# Fitting a nanobody to a charged face of a NifU-domain protein

A surface crowded with charged side chains poses a chemical problem. A binder that covers those groups displaces their water and must compensate them, while also reaching the nonpolar patches in between. Here the target was a bacterial NIF system FeS cluster assembly NifU C-terminal domain-containing protein, and the site spanned its N-terminal loop, a helix and neighbouring strands. All structures and changes in binding described below were predicted by computation rather than observed in experiments.

Target sequence: MAPLNAPRKLNKTEKIVLKAIDDLRPYLHNDGGDMELVEITSDNRVIVKLLGACKTCSVSPVTMKAGLEENLKLLIPEIVSVEALQE

Starting nanobody: QVQLVESGGGMVQPGGSLRLSCAASGFLFESYYMSWVRRAPGKGPEWVSYITTYGYYILYADSVKGRFTISRDNAKNTLYLQMNSLKPEDTALYYCARAIPYYGDEFAYWGQGTQVTVSS

Backbone model:
């Protein structure tokens, strides 16, 4: 049974952003949290949703967001910021 | 074993609506991004829509924007595609696919597909 493998390939920016977030998710899951991409704006702001509650986190979701921003700016110089969706 | 089973296809007239479902098993559905892909007669696969784990990031092909809506119910391990204002060019075999390769170039698991036929 051969799979019908031709899903949409993510564009370069989406691939890098989604991969960077996905790489953080195991660390976030260990602390009861999560993070998901909401939007990549036309002016290159990356909007994320911070999920879950972390009562005893060794690394806060805010610190993870700042680390994500630094990493993405190195990979995609056009990225302006990583911002959390406010409640 | 990863399994994806599509359903809800059928024959409709132009302007009609259908709702496709995809039942997932054999993996932790709520940990994966998902897609709908279609294959029209005599053509290669065409990406239709993409949804992240919690549904905060959703993409559509330009040809279906405003007419199709992707959604998921992680508690039921089910992916959906609501198709409104259907056109003859939407006639295709529709597959749900696991969107695994967001850091690689190839593949998702696919179901066997559900046929959608739009004709007068």
């Amino acid at each position: 049974m051969a799979p019908l493998n031709a899903p949409r390939k993510l564009n370069k920016t989406e691939k890098i952003v989604l991969k960077a977030i996905d790489d953080l998710r195991p660390y976030l899951h260990n602390d009861g949290g999560d993070m998901e991409l909401v939007e990549i704006t036309s002016d290159n702001r990356v909007i994320v949703k911070l999920l879950g509650a972390c009562k005893t986190c060794s690394v806060s979701p805010v610190t993870m967001k700042a680390g994500l921003e630094e990493n993405l700016k190195l990979l995609i110089p056009e990225i302006v910021s990583v911002e959390a969706l406010q409640e | 074993q990863v399994q994806l089973v599509e359903s809800g296809g059928g024959m409709v007239q132009p302007g009609g609506s259908l709702r496709l479902s995809c039942a997932a098993s054999g993996f932790l559905f709520e940990s994966y991004y998902m897609s709908w892909v279609r294959r029209a007669p005599g053509k290669g696969p065409e990406w239709v829509s993409y949804i992240t784990t919690y549904g905060y990031y959703i993409l559509y092909a330009d040809s279906v924007k405003g007419r199709f809506t992707i959604s998921r119910d992680n508690a039921k391990n089910t992916l959906y595609l609501q198709m409104n204002s259907l056109k003859p060019e939407d006639t295709a075999l529709y597959y749900c696919a696991r969107a695994i390769p967001y850091y690689g170039d190839e593949f998702a698991y696919w179901g066997q597909g559900t046929q959608v036929t739009v004709s007068s």

Residues are numbered sequentially along each chain, not by an antibody scheme. Of the nanobody's binding loops (CDRs), CDR2 initially lay along the target strand bearing Glu36, while CDR1 and CDR3 met the helix. The framework touched the N-terminal loop. Each trial was compared with the parent sequence, meaning the best design up to that point.

## CDR2 along the target strand

Trial 1 combined Tyr57→Ser in CDR2 with Tyr102→Gln in CDR3, and predicted affinity was far lower. Tyr57 had hydrogen-bonded to target Glu14 and covered Leu37, Val38 and Glu39, while Tyr102 had rested against target Lys19 and Asp22. The variant could not be placed reliably, so blaming the lost aromatic surface is only an inference.

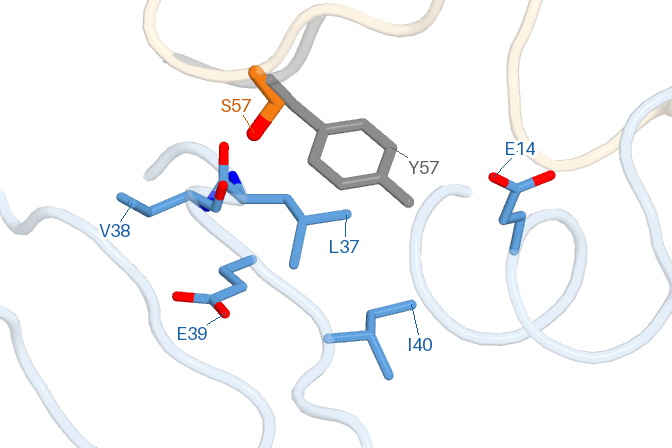
Tyr57→Ser is overlaid on the parent's pose near target Glu14, Leu37, Val38 and Glu39, with the old side chain gray, the new one orange and target residues blue. In every panel, a dashed line is a polar contact in that particular model; some don't hold up in repeat predictions, and the text doesn't count them.

In trial 2, Tyr56→Ala and Tyr57→Leu were predicted to weaken binding greatly. Tyr56 had spread across target Glu36, Val38, Lys49 and Leu51, an area that alanine's methyl group could hardly cover. No dependable complex emerged, and the costs of removing the adjacent rings could not be separated.

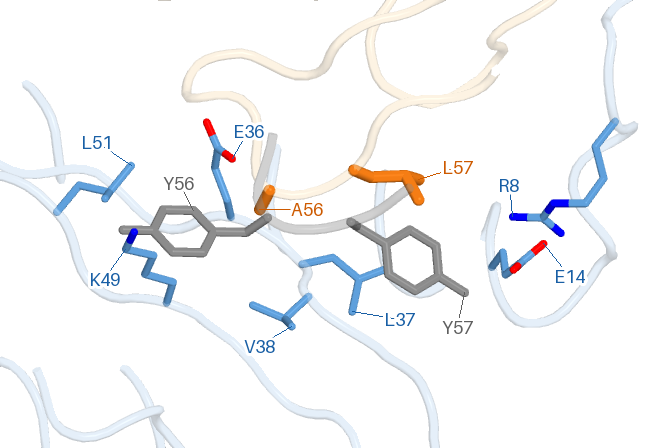
Tyr56→Ala and Tyr57→Leu are shown with target Glu14, Glu36, Val38, Lys49 and Leu51.

Trial 3 made the single CDR2 substitution Thr53→Leu, and predicted affinity increased. The backbone hydrogen bond to target Glu36 remained, and leucine now reached target Arg25, whose methylene groups can offer a nonpolar surface despite its charged tip. Binder Tyr33 also gained a hydrogen bond to target Asp22. This variant became the parent sequence.

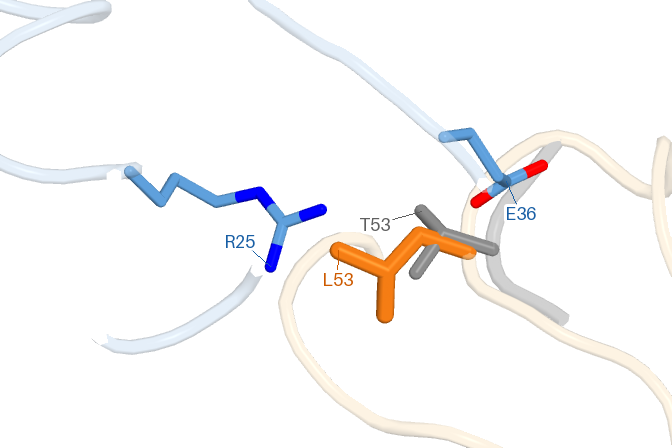
Thr53→Leu is shown beside target Arg25 and Glu36.

With Tyr54→Gly and Tyr102→Ile in trial 4, predicted affinity decreased sharply. Tyr54 had hydrogen-bonded to target Asp34 and lain against Glu36 and Leu51, and Tyr102 had hydrogen-bonded to target Asp22. Neither replacement has a side-chain donor for those carboxylates, a plausible cost, although there was no trustworthy pose to inspect.

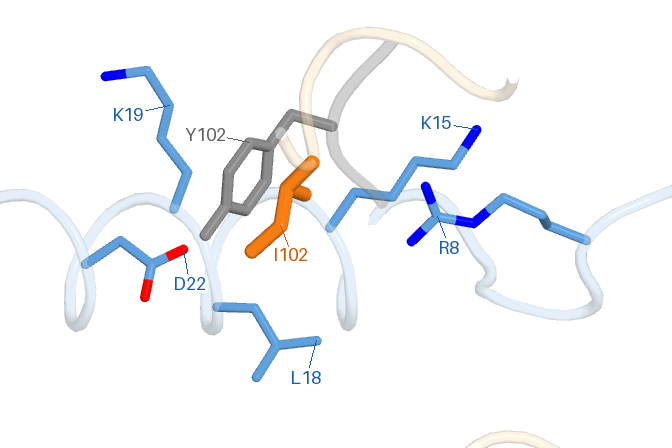
Tyr102→Ile appears with target Lys15, Leu18, Lys19 and Asp22.

Tyr54→His, alone in trial 5, was predicted to weaken binding. Histidine kept the hydrogen bonds to target Asp34 and Glu36 and still touched Leu51, so the contacts did not explain the decline. Its smaller, more polar ring may have filled the same site less well.

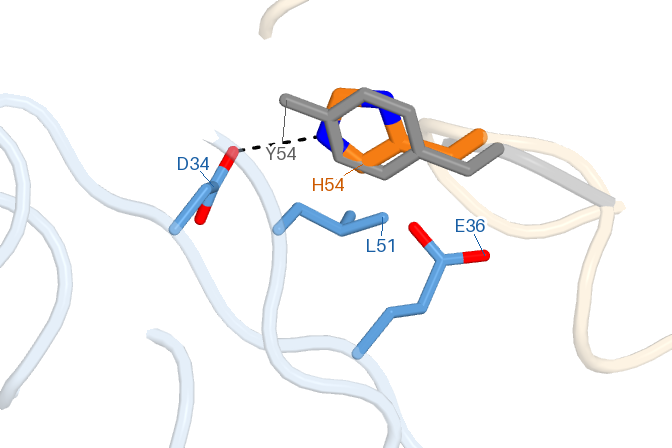
Tyr54→His is drawn with target Asp34, Glu36 and Leu51.

## Between the strand and the helix

Trial 6 paired Tyr33→Trp in CDR1 with Tyr57→Arg, giving much lower predicted affinity. Trp33 exchanged the hydrogen bond to target Asp22 for contact with Leu10 and Leu18. Arg57 formed a salt bridge with target Glu14 and a hydrogen bond to the Val38 backbone, but lacked tyrosine's packing. The nanobody shifted, separating its Tyr50 from target Leu10 and its Tyr56 from target Val38. The new charge pair apparently could not offset the disruption.

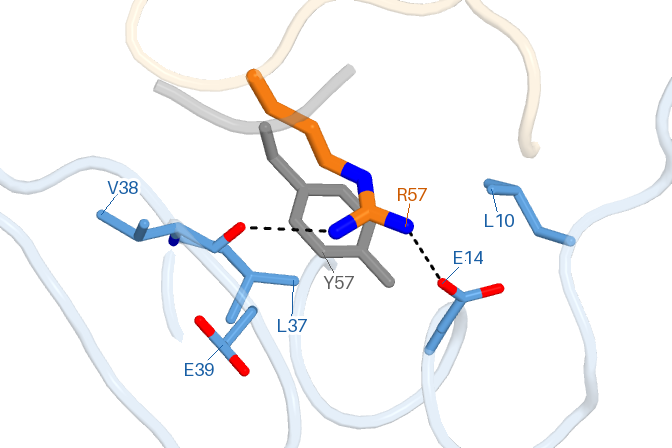
Tyr57→Arg is shown among target Leu10, Glu14, Leu37, Val38 and Glu39.

Trial 7 introduced Tyr54→Glu and, in CDR3, Pro101→Asp. Predicted affinity decreased steeply, and the binding geometry was left uncertain. Pro101 had only grazed target Leu10 and Lys15, whereas Tyr54 had sat against target Asp34 and Glu36. Repulsion from those acids was a reasonable suspect, though losing proline's rigidity could also have mattered.

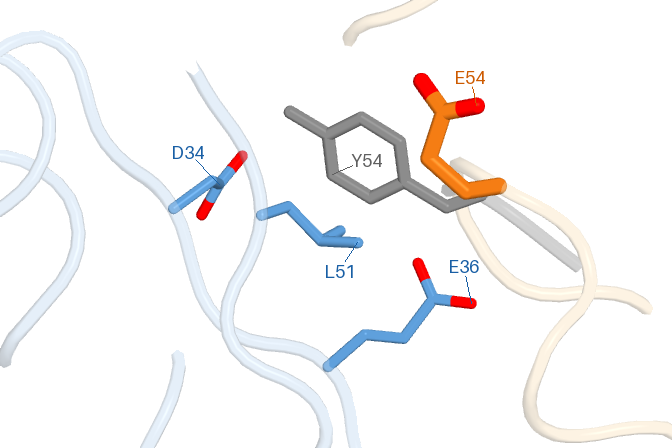
Tyr54→Glu appears beside target Asp34, Glu36 and Leu51.

Thr52→Asn in CDR2 and Gly104→Asp in CDR3 lowered predicted affinity in trial 8. Asn52 preserved threonine's interactions with target Glu36 and added a hydrogen bond to the Leu37 backbone. Asp104 lost glycine's backbone hydrogen bond to target Arg8 and found no lasting partner. That loss may have contributed, but neither substitution was tested alone.

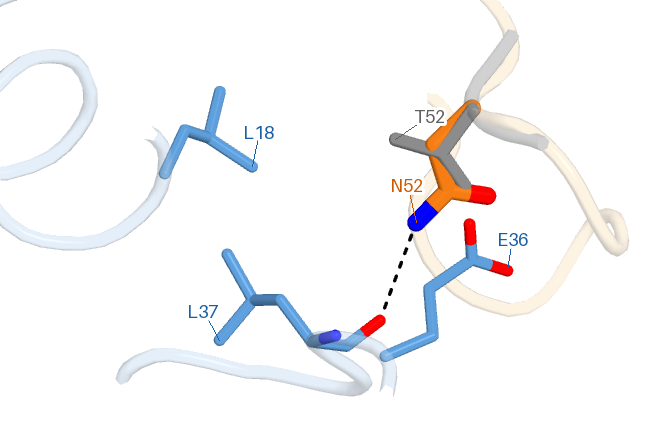
Thr52→Asn is drawn with target Leu18, Glu36 and Leu37.

For trial 9, Leu53→Phe with Tyr57→Trp, predicted affinity was lower. Phe53 kept leucine's contacts. Trp57 reached target Leu10 and Leu18 but gave up Val38, Glu39 and the hydrogen bond to Glu14. Binder Pro45 and Phe107 also gained contacts with the N-terminal loop, suggesting that extra packing did not make up for tyrosine's particular fit.

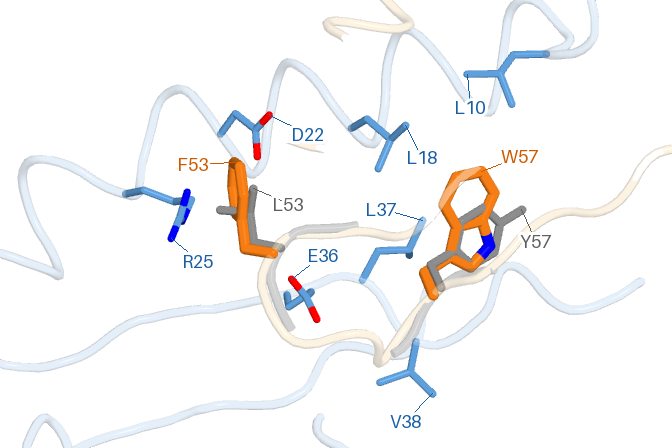
Tyr57→Trp and Leu53→Phe are shown with target Leu10, Leu18, Arg25, Glu36 and Leu37.

In trial 10, Tyr57→Leu and the CDR3 substitution Asp105→Ser were predicted to weaken binding. Of tyrosine's target partners, Leu57 retained only Leu37. Ser105 lost aspartate's salt bridge to target Arg8 and merely brushed Asn5. Either loss could have accounted for the result.

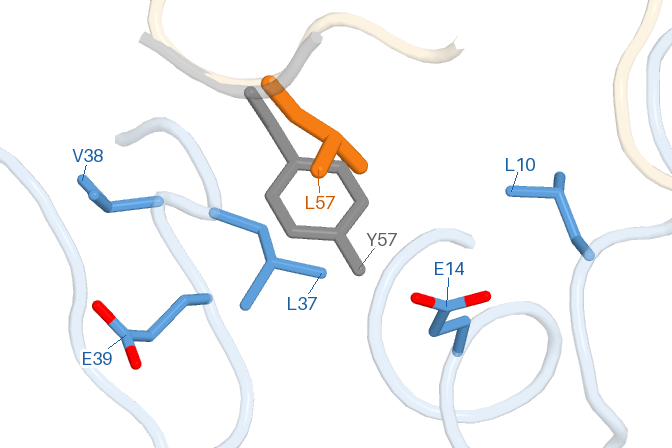
Tyr57→Leu appears near target Glu14, Leu37, Val38 and Glu39.

Trial 11 tested Gly55→Tyr in CDR2, and predicted affinity was far lower. Gly55 belonged to the run of binder backbone that hydrogen-bonded to target Glu36. Glycine allows tight turns and close approaches, so a bulky ring may have distorted this loop, although the variant yielded no reliable structure to confirm it.

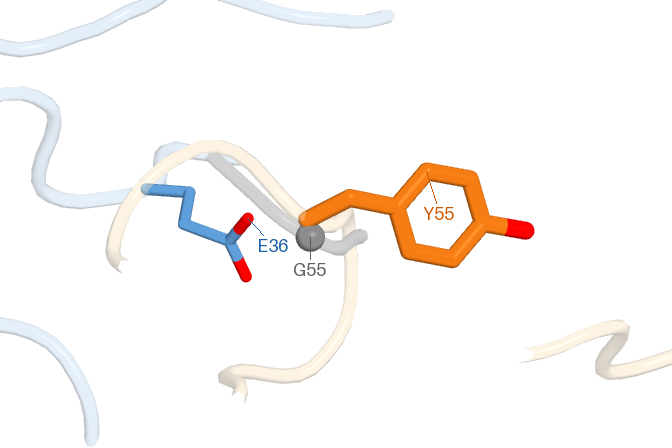
Gly55→Tyr is shown next to target Glu36.

When trial 12 combined Leu53→Ile with Tyr54→His, predicted affinity decreased. His54 again kept tyrosine's partners, but Ile53 no longer reached target Arg25, and binder Tyr33 lost its hydrogen bond to target Asp22. Isoleucine branches near the backbone, like threonine, which may have limited its reach. Its own cost was unclear because His54 had been unfavorable alone.

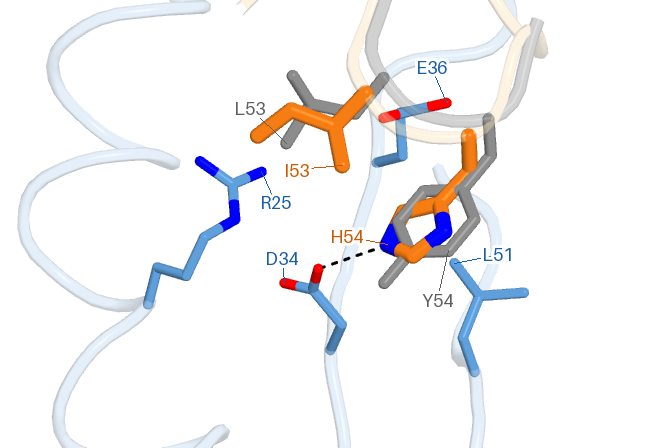
Leu53→Ile and Tyr54→His are drawn with target Arg25, Asp34, Glu36 and Leu51.

Tyr57→Leu and Tyr102→Ile, together in trial 13, were predicted to weaken binding severely. Leu57 again touched only target Leu37. Ile102 kept target Lys19 but lost Leu18 and Asp22, and binder Tyr33 also lost its hydrogen bond to Asp22. Giving up contacts on both strand and helix probably explained the size of the drop.

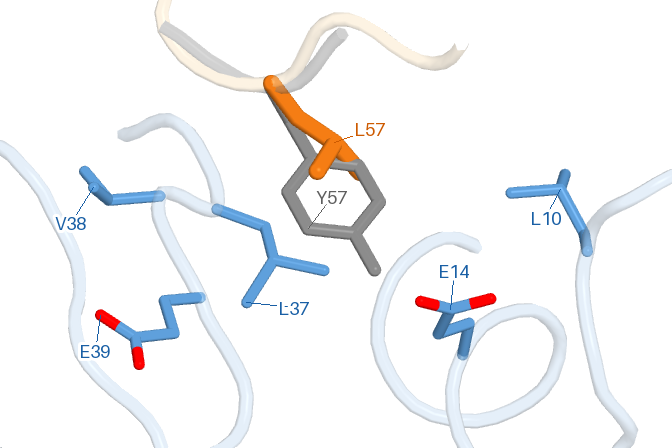
Tyr57→Leu is shown with target Leu10, Glu14, Leu37, Val38 and Glu39.

## CDR2 and CDR3 across the loop, helix and strands

Trial 14 brought Tyr50→Trp in CDR2 and Ala108→Trp in CDR3, and predicted affinity was higher. Trp50 kept target Leu10 and extended to Leu18, nonpolar partners suited to a broad indole ring. Trp108 met target Leu4 and Arg8, where alanine had made no persistent contact. Binder Pro101 and Tyr102 also gained packing against target Leu10 and Lys15, respectively. Both substitutions entered the parent sequence, with their separate contributions unresolved.

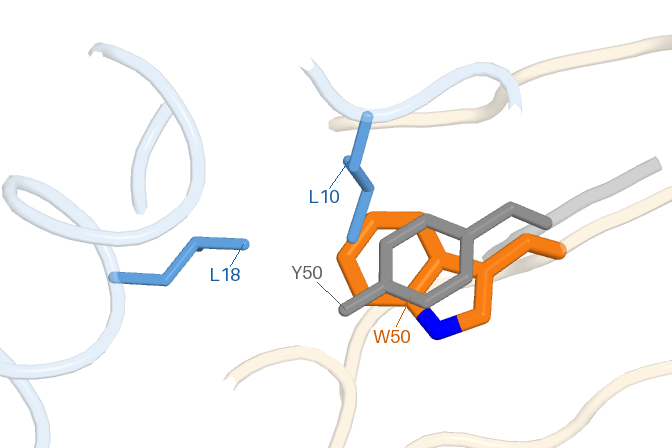
Tyr50→Trp appears beside target Leu10 and Leu18.

With Thr52→Tyr in trial 15, predicted affinity decreased greatly. Tyrosine reached target Leu18 and hydrogen-bonded to Asp22 and Arg25, but surrendered threonine's hydrogen bond to Glu36. Nearby contacts rearranged, with binder Tyr33 and Tyr57 losing their packing against target Asp22 and Glu14. The ring was probably too large for this position, despite its new partners.

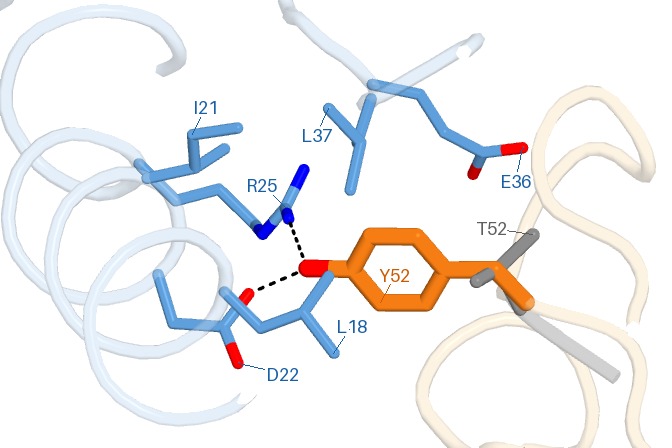
Thr52→Tyr is drawn among target Leu18, Asp22, Arg25 and Glu36.

In trial 16, the CDR3 substitutions Ile100→Asp and Trp108→Glu left predicted affinity essentially unchanged. Ile100 had only skimmed target Arg8, and Asp100 had no stable partner. Glu108 traded packing against target Leu4 and Arg8 for glancing contact with Met1 and Pro3. A new salt bridge from binder Asp105 to target Lys15 may have offset packing lost here and elsewhere, or Trp108 may have contributed little. The parent sequence was retained.

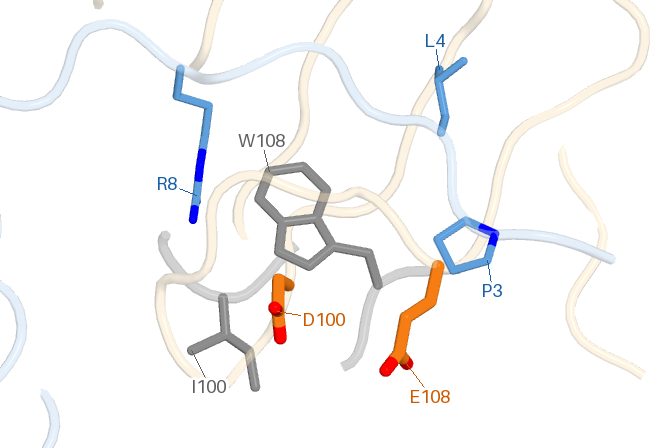
Trp108→Glu and Ile100→Asp are shown with target Pro3, Leu4 and Arg8.

Trial 17 joined Tyr54→Gly to Tyr57→Val, and predicted affinity was much lower. The substitutions removed the hydroxyls that had bonded to target Asp34 and Glu14, along with the rings lying on the strands. CDR2 probably lost much of its support, but no convincing bound arrangement was obtained.

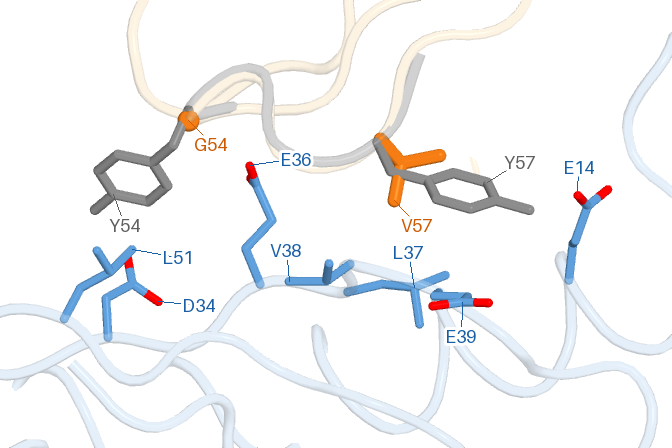
Tyr54→Gly and Tyr57→Val are overlaid on the parent's pose near target Glu14, Asp34, Glu36, Leu37 and Leu51.

The lone substitution in trial 18, Tyr56→Ser, was predicted to weaken binding. Serine maintained the backbone hydrogen bond and packing with target Glu36 but lost Val38, Lys49 and Leu51. Binder Trp108 also parted from target Arg8. Because the backbone bond survived, the result suggested that the ring's coverage had value of its own.

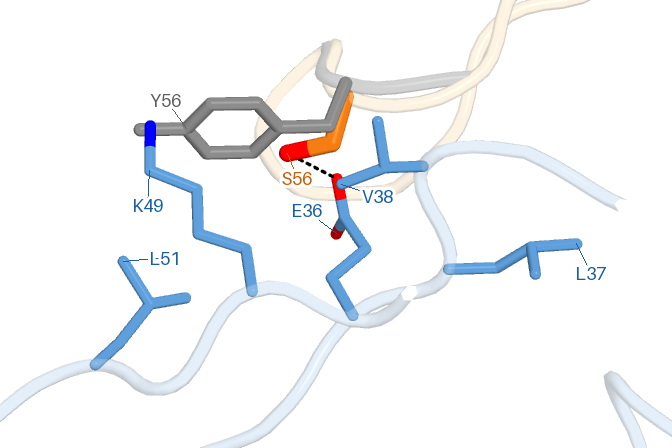
Tyr56→Ser appears with target Glu36, Val38, Lys49 and Leu51.

In trial 19, Ile100→Glu and Gly104→Tyr in CDR3 were predicted to strengthen binding. Gly104 had made no consistent contact in this parent sequence. Tyr104 lay along target Lys15, Leu18, Lys19 and Asp22, hydrogen-bonding to Asp22 and the helix backbone, while Glu100 found no regular partner. Binder Pro101 and Tyr102 gave up some packing, but Asp105 gained a salt bridge to target Lys15 and Phe107 a backbone hydrogen bond to target Leu4. The new helix contacts offered a plausible explanation, though neither substitution was isolated. Both were carried forward.

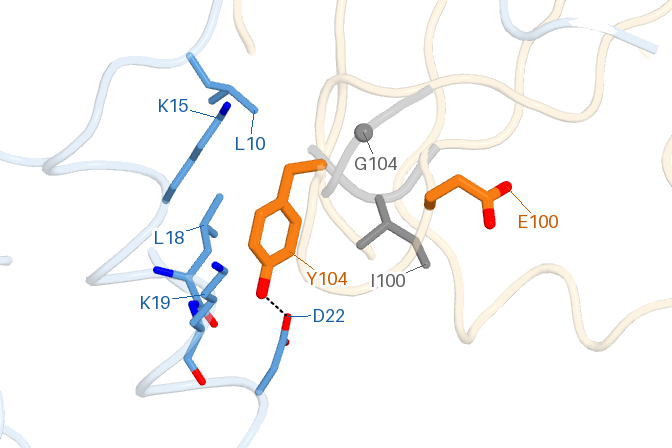
Gly104→Tyr and Ile100→Glu are shown near target Lys15, Leu18, Lys19 and Asp22, with the old binder overlaid on the new pose.

## The interface as a whole

The best design came from trial 19 and carried Tyr50→Trp, Thr53→Leu, Ile100→Glu, Gly104→Tyr and Ala108→Trp. Its predicted affinity was far higher than that of the starting nanobody, and its interface was modelled with confidence.

Final sequence: QVQLVESGGGMVQPGGSLRLSCAASGFLFESYYMSWVRRAPGKGPEWVSWITLYGYYILYADSVKGRFTISRDNAKNTLYLQMNSLKPEDTALYYCARAEPYYYDEFWYWGQGTQVTVSS

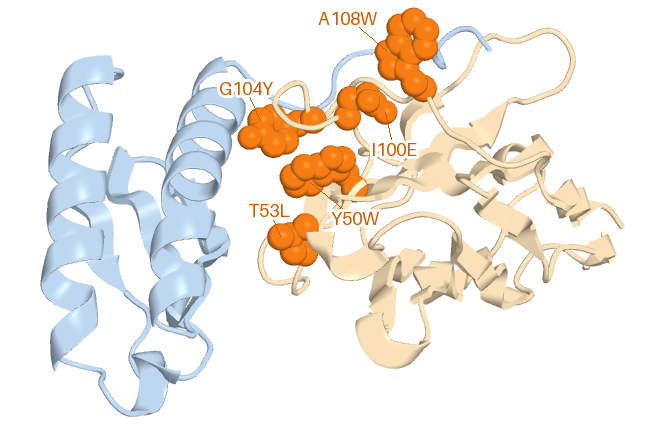
The final complex is shown with the target pale blue, the binder pale orange and the side chains that differ from the start as orange spheres.

The predictions favored a CDR2 that fitted closely around target Glu36, with a small hydrogen-bonding threonine at binder position 52 and glycine at 55. They favored tyrosines at 54, 56 and 57, whose rings covered the strands while the hydroxyls of Tyr54 and Tyr57 met target Asp34 and Glu14. Leucine at 53 supplied nonpolar reach toward target Arg25.

Toward the helix, the favored design placed tryptophan at 50 against target Leu10 and Leu18, and tyrosines at 33, 102 and 104 around target Asp22. Binder Asp105 paired with target Lys15, while Phe107 and the framework held the N-terminal loop. Positions 100 and 108 appeared more tolerant, accepting acidic residues together with little predicted change.

The predictions argued against bulk at 52 or 55 and against shrinking the rings at 54 or 56. With less certainty, because the substitutions came in pairs, they also disfavored an acid at 54 and every tested replacement of Tyr57 or Tyr102. On this surface, a new hydrogen bond or salt bridge was a poor predicted trade when it disturbed the existing fit of CDR2.